The target was the Xcc1710-like domain-containing protein from Thiolapillus brandeum.

Target sequence: MKFAQDHINSKYVIEACEPGRIQVASQIFSHNMLIMPERLLQPWEVTSMDELSTRQLHALATHEPDVIILGTGQHQVFPHPSLFKPLMQAGIGWEVMPTDAACRTYNILHGEDRRVLAALIL

Starting nanobody, numbered sequentially along the chain: QVQLVESGGGLVQAGDSLRLACAASGITLSTRNTGWFRQAPGKEREYIARILALLNEAYYADSVKGRYTISRDNAKNTAYLQMNSLKPEDTANYYCAAEQNKYGFSGEFVSAYWGQGTQVTVSS

Modelled complex:
Amino acid sequence: MKFAQDHINSKYVIEACEPGRIQVASQIFSHNMLIMPERLLQPWEVTSMDELSTRQLHALATHEPDVIILGTGQHQVFPHPSLFKPLMQAGIGWEVMPTDAACRTYNILHGEDRRVLAALIL
Amino acid sequence: QVQLVESGGGLVQAGDSLRLACAASGITLSTRNTGWFRQAPGKEREYIARILALLNEAYYADSVKGRYTISRDNAKNTAYLQMNSLKPEDTANYYCAAEQNKYGFSGEFVSAYWGQGTQVTVSS
């Protein structure tokens, strides 16, 4: 069964998303984090949407995703678009949404083999 | 040619309701993130509501939550904004926006198609 081995080795899928907690690879994480199909990075240095900067968004671009899904926590935040100039200049799409929606969006995009990075504030 | 045309604006009194429509041609709204924004004189454009097409879920700015409802009629390729309990502070030009790419994310409507707007004026 060649396909089963490939799925085990290559994909991080978000298994559960609750306030302050997210389950990936049968582990519970409680820190803000970045998720890509091939890697997890935690803790993410960004602690809240108020502290998100253009420098930190530029750092996300260095992972070269096609799209970044930003989960803003339990409360939706809609930042001024100028904050995302580094992503625009890199040709990287993005969307901002509550973290539970971000988790579901990541799984859908990942399942479509899109190069997605989820940046999650829990 | 892609075109978004807002309608339904007007002059109303505080407490009234209005329903705005955004008729689309040249694109299909059901597969695109669609949103409503407004701009009051001397202020920057403000996010109000949107439907995320991939999830088919609606989200609202805090300033209008509970008073406004975004919806779509896919057969008519039209988005709506139902506005209840209007206040003078809701006076603004209201814009419809749709992302250019099917199930795409340009970056919070930065590269969206935009309508020309419809004026809503709420007198006290």

All the structures and binding effects here were predicted by computation, and none should be taken as an experimental finding.

## Round 1: position 107

We began in the binder's CDR3 with G107->L. The glycine made a backbone-to-backbone hydrogen bond with W94, on a strand of the target. With leucine introduced, the predicted verdict for binding was a large impairment. No reliable pose emerged, perhaps because this close backbone approach favored glycine's small size and flexibility.

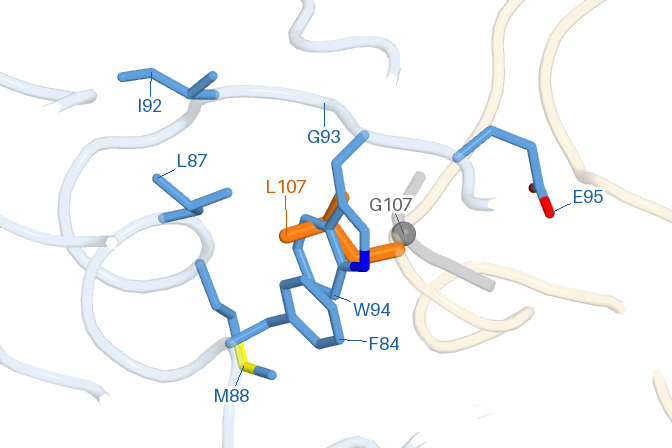
G107->L on the parent's pose near target G93, W94 and E95, with the old side chain gray, the new one orange and target residues blue. Only one of the repeated predictions is pictured each time, with dashes for its possible hydrogen bonds; some don't hold up in repeat predictions, and the text doesn't count them.

## Round 2: position 105

The F105->D variant was built from the parent, still the starting design, whose CDR3 phenylalanine rested against target V67, I69, E95 and L109. It was predicted to be a far weaker binder and could not be placed with confidence. A short, charged side chain probably suited neither that largely hydrophobic patch nor the acidic E95.

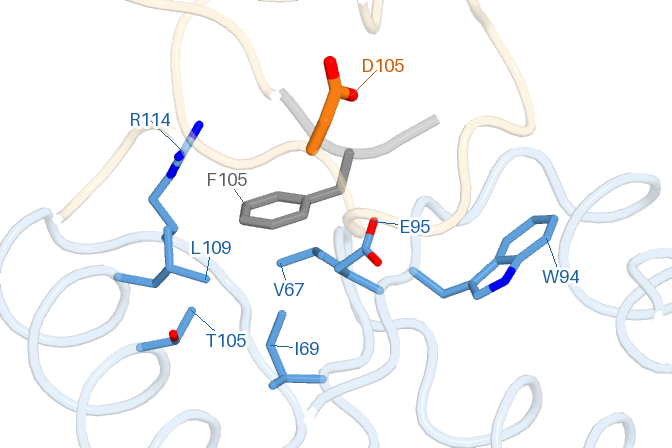
F105->D on the parent's pose, among target V67, I69, E95 and L109.

## Round 3: positions 52, 59 and 106

Next came L52->M/Y59->G/S106->Y. In CDR2, L52 lay against target E95 and M97, and Y59 against P98, while S106 in CDR3 only grazed G93 and W94. The computed verdict was strongly unfavorable, with no dependable pose. Removing the ring at 59 may have hurt, but the three effects could not be separated.

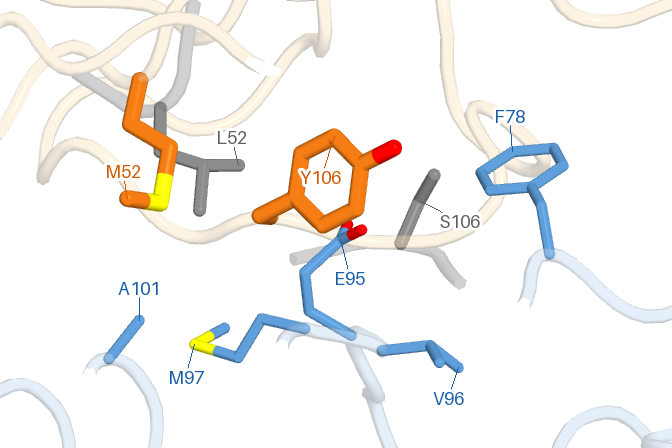
L52->M/S106->Y on the parent's pose, with target F78, E95 and M97.

## Round 4: positions 54, 103 and 106

Consider L54->W/Y103->F/S106->Y. L54 in CDR2 leaned on the target's helical I108 and L109, Y103 in CDR3 made a backbone hydrogen bond to R114, and S106 skimmed the strand. This binder was expected to bind less avidly than the parent.

The tryptophan extended its reach to target E112, and the new tyrosine met W94, but F103 had no lasting contact. Binder E44 lost its hydrogen bond to target H80, and binder L55 left R104. Those losses may have outweighed the gains, which included hydrogen bonds from binder N33 to E95 and from the F105 backbone to W94.

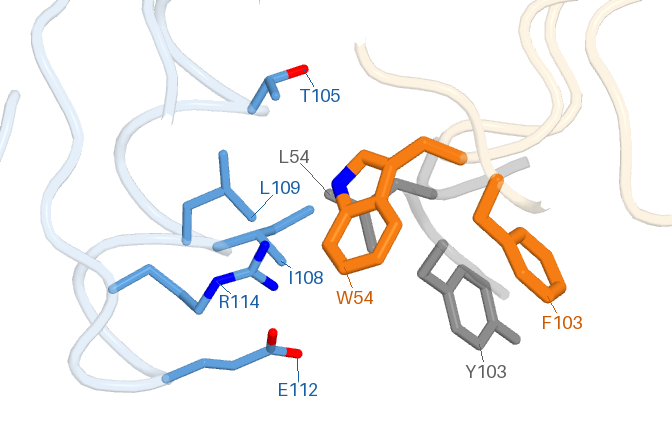
L54->W/Y103->F beside target I108, L109, E112 and R114.

## Round 5: positions 50, 55 and 107

This round tested R50->G/L55->R/G107->D. R50 in CDR2 formed a salt bridge with target E95, hydrogen-bonded to Q76 and the V96 backbone, and lay against F78. L55 touched target A101 and R104, and G107 paired with W94. With these substitutions, predicted binding was severely impaired and the pose was uncertain. Each was a plausible cause, since the variant erased the arginine's network, put a positive charge near target R104 and replaced the strand-pairing glycine.

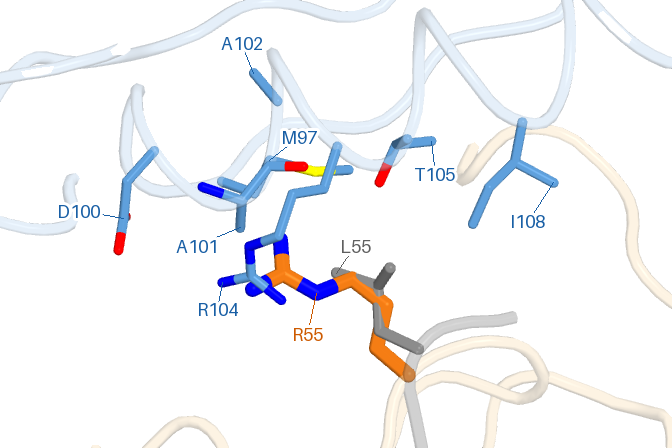
L55->R on the parent's pose, near target A101, R104 and I108.

## Round 6: position 59

The Y59->Q variant changed only the CDR2 tyrosine that sat on target P98. It came out as a much weaker binder in the prediction, without a trustworthy pose. Aromatic rings stack well against proline, and a flexible amide was probably a poor substitute for that flat face.

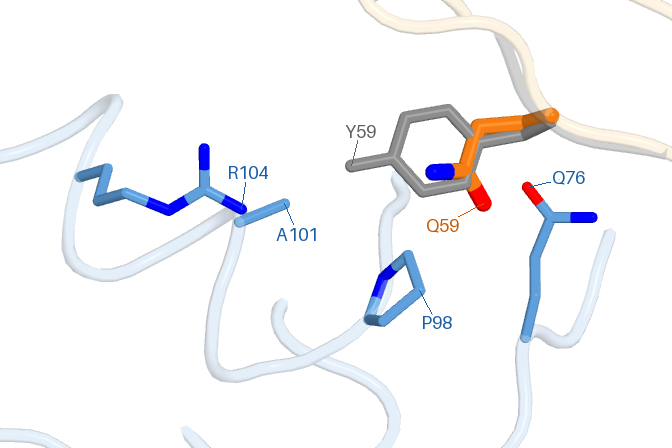
Y59->Q on the parent's pose, near target Q76, P98 and A101.

## Round 7: positions 54, 103 and 105

L54->G/Y103->G/F105->L altered the binder's contact with target I108 and L109, its backbone link to R114, and the ring resting on V67 and I69. The modelled verdict was very unfavorable, and no convincing complex formed. All three side chains shrank, so lost packing was a likely reason, possibly compounded by looser loops.

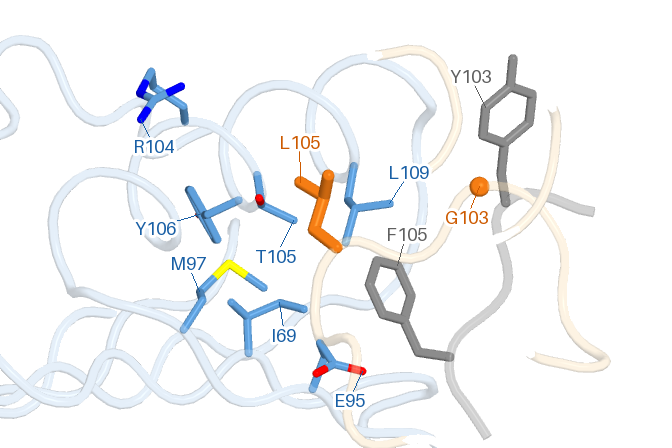
Y103->G/F105->L on the parent's pose, with target I69, E95 and L109.

## Round 8: position 59

Y59->N returned to the tyrosine over target P98. This binder was predicted to bind far less avidly than the parent, and its placement was unresolved. Asparagine had now fared like glutamine, suggesting that a polar group could not stand in for the ring.

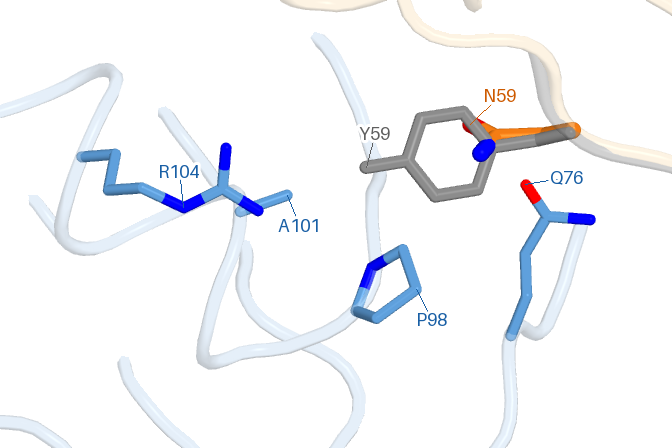
Y59->N on the parent's pose, near target Q76, P98 and A101.

## Round 9: positions 33, 55 and 108

In N33->L/L55->S/E108->I, the CDR1 asparagine had only brushed target E95, L55 had touched A101 and R104, and the CDR3 glutamate had lain against F78 and W94. Introducing the three brought a large predicted impairment, with no reliable pose. Serine may have given up useful packing, or leucine may have been a poor neighbor for the charged E95, but neither was tested alone.

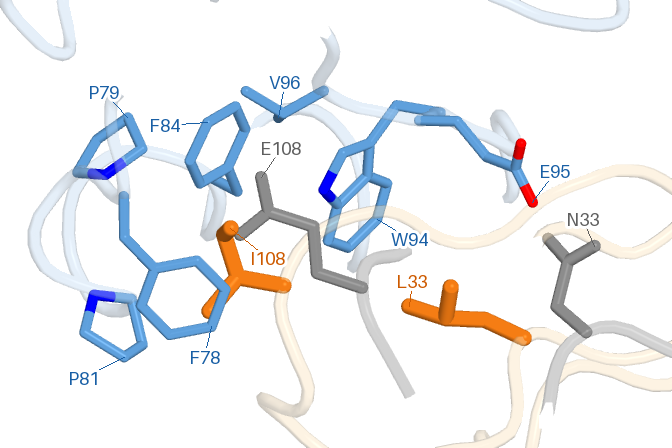
N33->L/E108->I near target F78, F84, W94 and E95.

## Round 10: positions 59, 103 and 107

The Y59->F/Y103->H/G107->F variant changed the binder's partners for target P98, R114 and W94, respectively. It was computed to be the weaker binder.

F59 kept P98 and added Q76 and A101, consistent with the ring being what mattered there. H103 only grazed target E95 and R114, while F107 had no persistent contact. Binder N33 gained a hydrogen bond to E95, but F105 slipped off E95 and L109. A disturbed CDR3 was the likely cost, although the surviving pose showed that bulk at 107 did not always prevent a modelled complex.

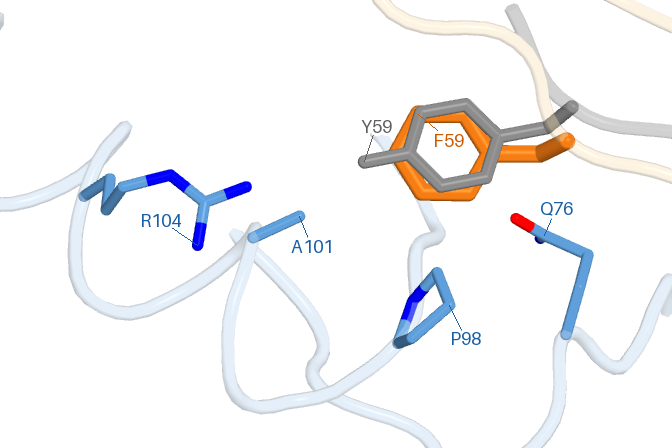
Y59->F beside target Q76, P98, A101 and R104.

## Round 11: position 107

G107->E revisited the glycine whose backbone paired with target W94. The predicted verdict was heavily unfavorable, and the binder found no assured position. A charged and a hydrophobic replacement had each fared badly alone, which pointed to glycine's size or backbone freedom as the useful property.

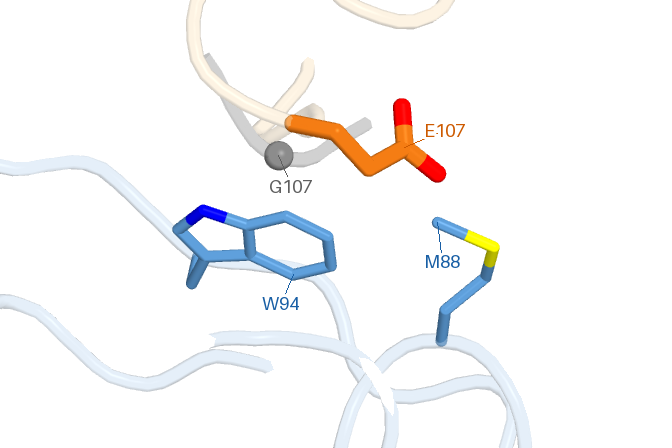
G107->E beside target M88 and W94.

## Round 12: positions 55, 105 and 107

L55->E/F105->L/G107->Y replaced the leucine on target A101 and R104, the ring on the V67 and I69 patch, and the glycine at W94. The variant was expected to bind much less avidly than the parent and lacked a credible pose. Any attraction between the new glutamate and target R104 was apparently too little to offset changing two sensitive CDR3 positions.

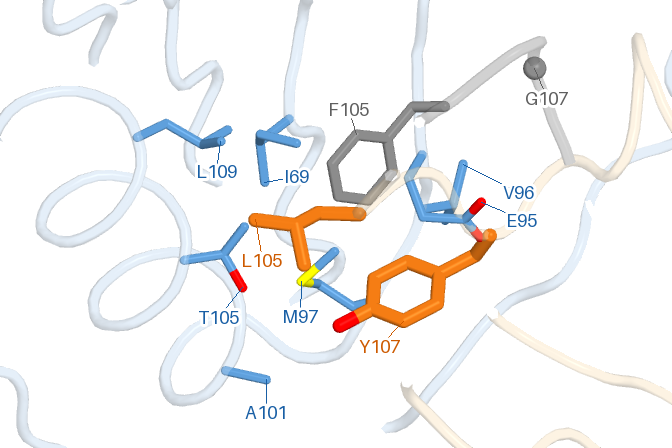
F105->L/G107->Y on the parent's pose, with target I69, E95 and L109.

## Round 13: positions 102, 106 and 108

K102->A/S106->T/E108->G lay entirely in CDR3. K102 had no lasting target contact, S106 skimmed G93 and W94, and E108 rested against F78 and W94. With these introduced, the predicted verdict was an improvement, and the variant became the parent.

A102 still made no steady contact, and T106 grazed target W94 and E95, but the G108 backbone hydrogen-bonded to E95. Binder F105 gained G93 and a backbone bond with W94 while losing its packing on E95. Binder Y59 reached A101, and E44 lost its bond to H80. Removing an acid near target E95 and adding flexibility may have helped the loop settle on the strand, though no single substitution could be credited.

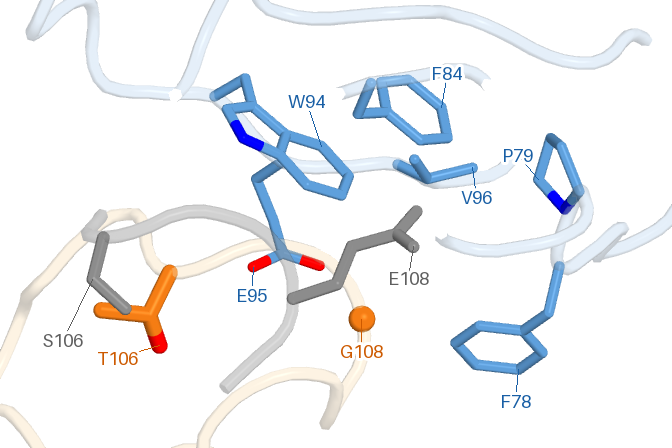
S106->T/E108->G near target F78, W94 and E95.

## Round 14: position 99

The E99->D variant was built from this new parent, shortening a CDR3 acid that sat close to the like-charged target E95. It was the stronger predicted binder and was carried forward. The aspartate remained near E95, while framework F37 gained contact with target F78 and binder Y59 lost A101. The shorter side chain might have eased repulsion, but the contacts did not clearly explain the gain.

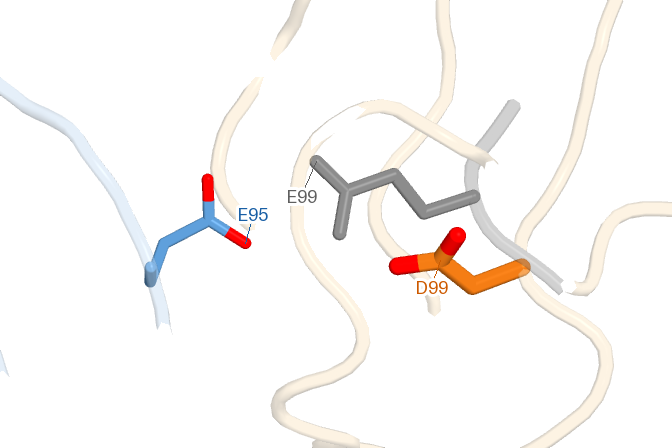
E99->D beside target E95.

## Round 15: positions 50, 54 and 55

R50->K/L54->P/L55->Y concentrated on CDR2. R50 engaged target Q76, F78, E95 and V96, while in this parent L54 touched I108 and L55 touched A101. The computed verdict was sharply unfavorable, with the pose left in doubt. Lysine kept the charge but probably could not reproduce arginine's spread of hydrogen bonds. Proline's rigidity or tyrosine's bulk could equally have been responsible.

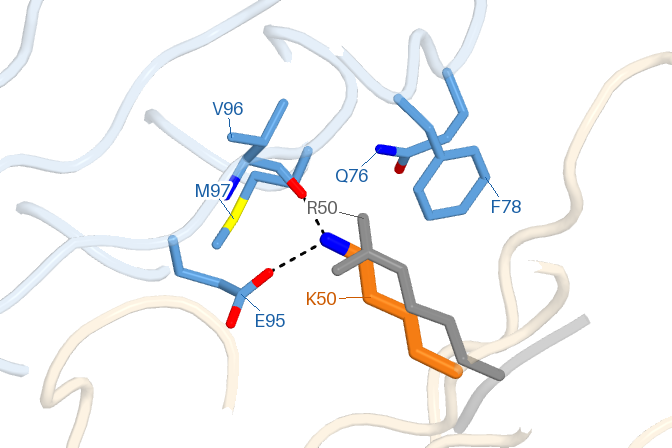
R50->K among target Q76, F78, E95 and V96.

## Round 16: position 105

F105->L was now tested alone. The parent's phenylalanine contacted target V67, I69, G93, W94 and L109, and shared a backbone hydrogen bond with W94. The variant was predicted to bind far less avidly than the parent.

Leucine kept the backbone bond but packed only against V67. Elsewhere, binder L54 gained L109 and Y59 traded Q76 for A101, while F37 lost F78. Hydrophobicity alone seemed insufficient, and the broad ring was probably needed to span the patch.

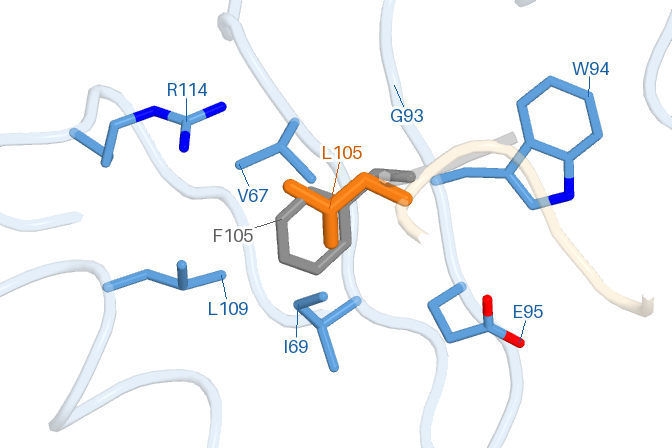
F105->L among target V67, I69, G93, W94 and L109.

## Round 17: position 52

L52->T changed the CDR2 leucine lying across target E95 and M97. With threonine in place, predicted binding was greatly impaired, and no firm pose was obtained. The shorter, more polar side chain probably could not cover the methionine and the aliphatic part of the glutamate.

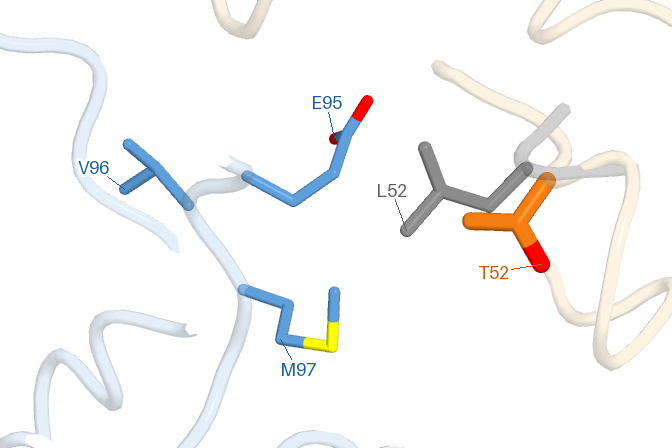
L52->T beside target E95, V96 and M97.

## Round 18: position 55

The L55->I variant reshaped the CDR2 side chain resting on the target's helical A101. It was predicted to be the stronger binder and was kept. Isoleucine touched the same alanine, so the contact itself offered no explanation. Branching nearer the backbone may have improved the fit or steadied the loop.

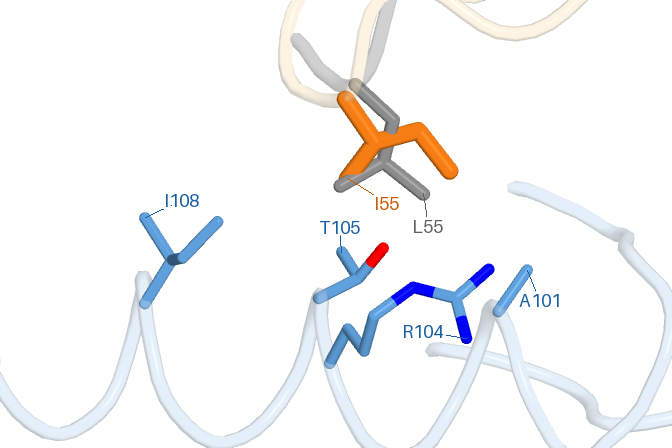
L55->I near target A101, R104, T105 and I108.

## What the target wanted

The best design overall carried L55->I/E99->D/K102->A/S106->T/E108->G. It had a confidently modelled interface and was predicted to bind far better than the starting nanobody.

Final sequence: QVQLVESGGGLVQAGDSLRLACAASGITLSTRNTGWFRQAPGKEREYIARILALINEAYYADSVKGRYTISRDNAKNTAYLQMNSLKPEDTANYYCAADQNAYGFTGGFVSAYWGQGTQVTVSS

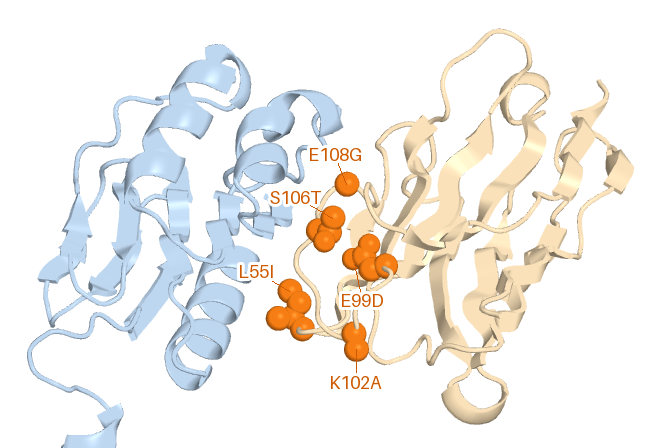
The whole final complex, with the target pale blue, the binder pale orange and side chains that differ from the start as orange spheres.

The predictions favored a binder organized around the target's strand from G93 to M97. In CDR3, that meant phenylalanine at 105 to cover the V67, I69 and L109 patch, and glycine at 107, with both backbones hydrogen-bonded to W94. In CDR2, it meant leucine at 52 against M97 and an aromatic ring at 59 on P98. Arginine at 50 tied together target Q76, F78, E95 and V96, although it was never varied alone.

Around that core, binder L54 and I55 supplied aliphatic packing against target I108, L109 and A101, and E57 formed a salt bridge with R104. Binder F37 and Y47 met target F78, N33 hydrogen-bonded to E95, and V110 rested on P81 and M88. The shorter acid was preferred at binder position 99, and A102, T106 and G108 were favored as a group.

The predictions argued against replacing the binder's G107, trading its rings at 59 and 105 for smaller or polar side chains, or putting a short polar residue at 52. What they favored was keeping those anchors and adjusting the residues around them.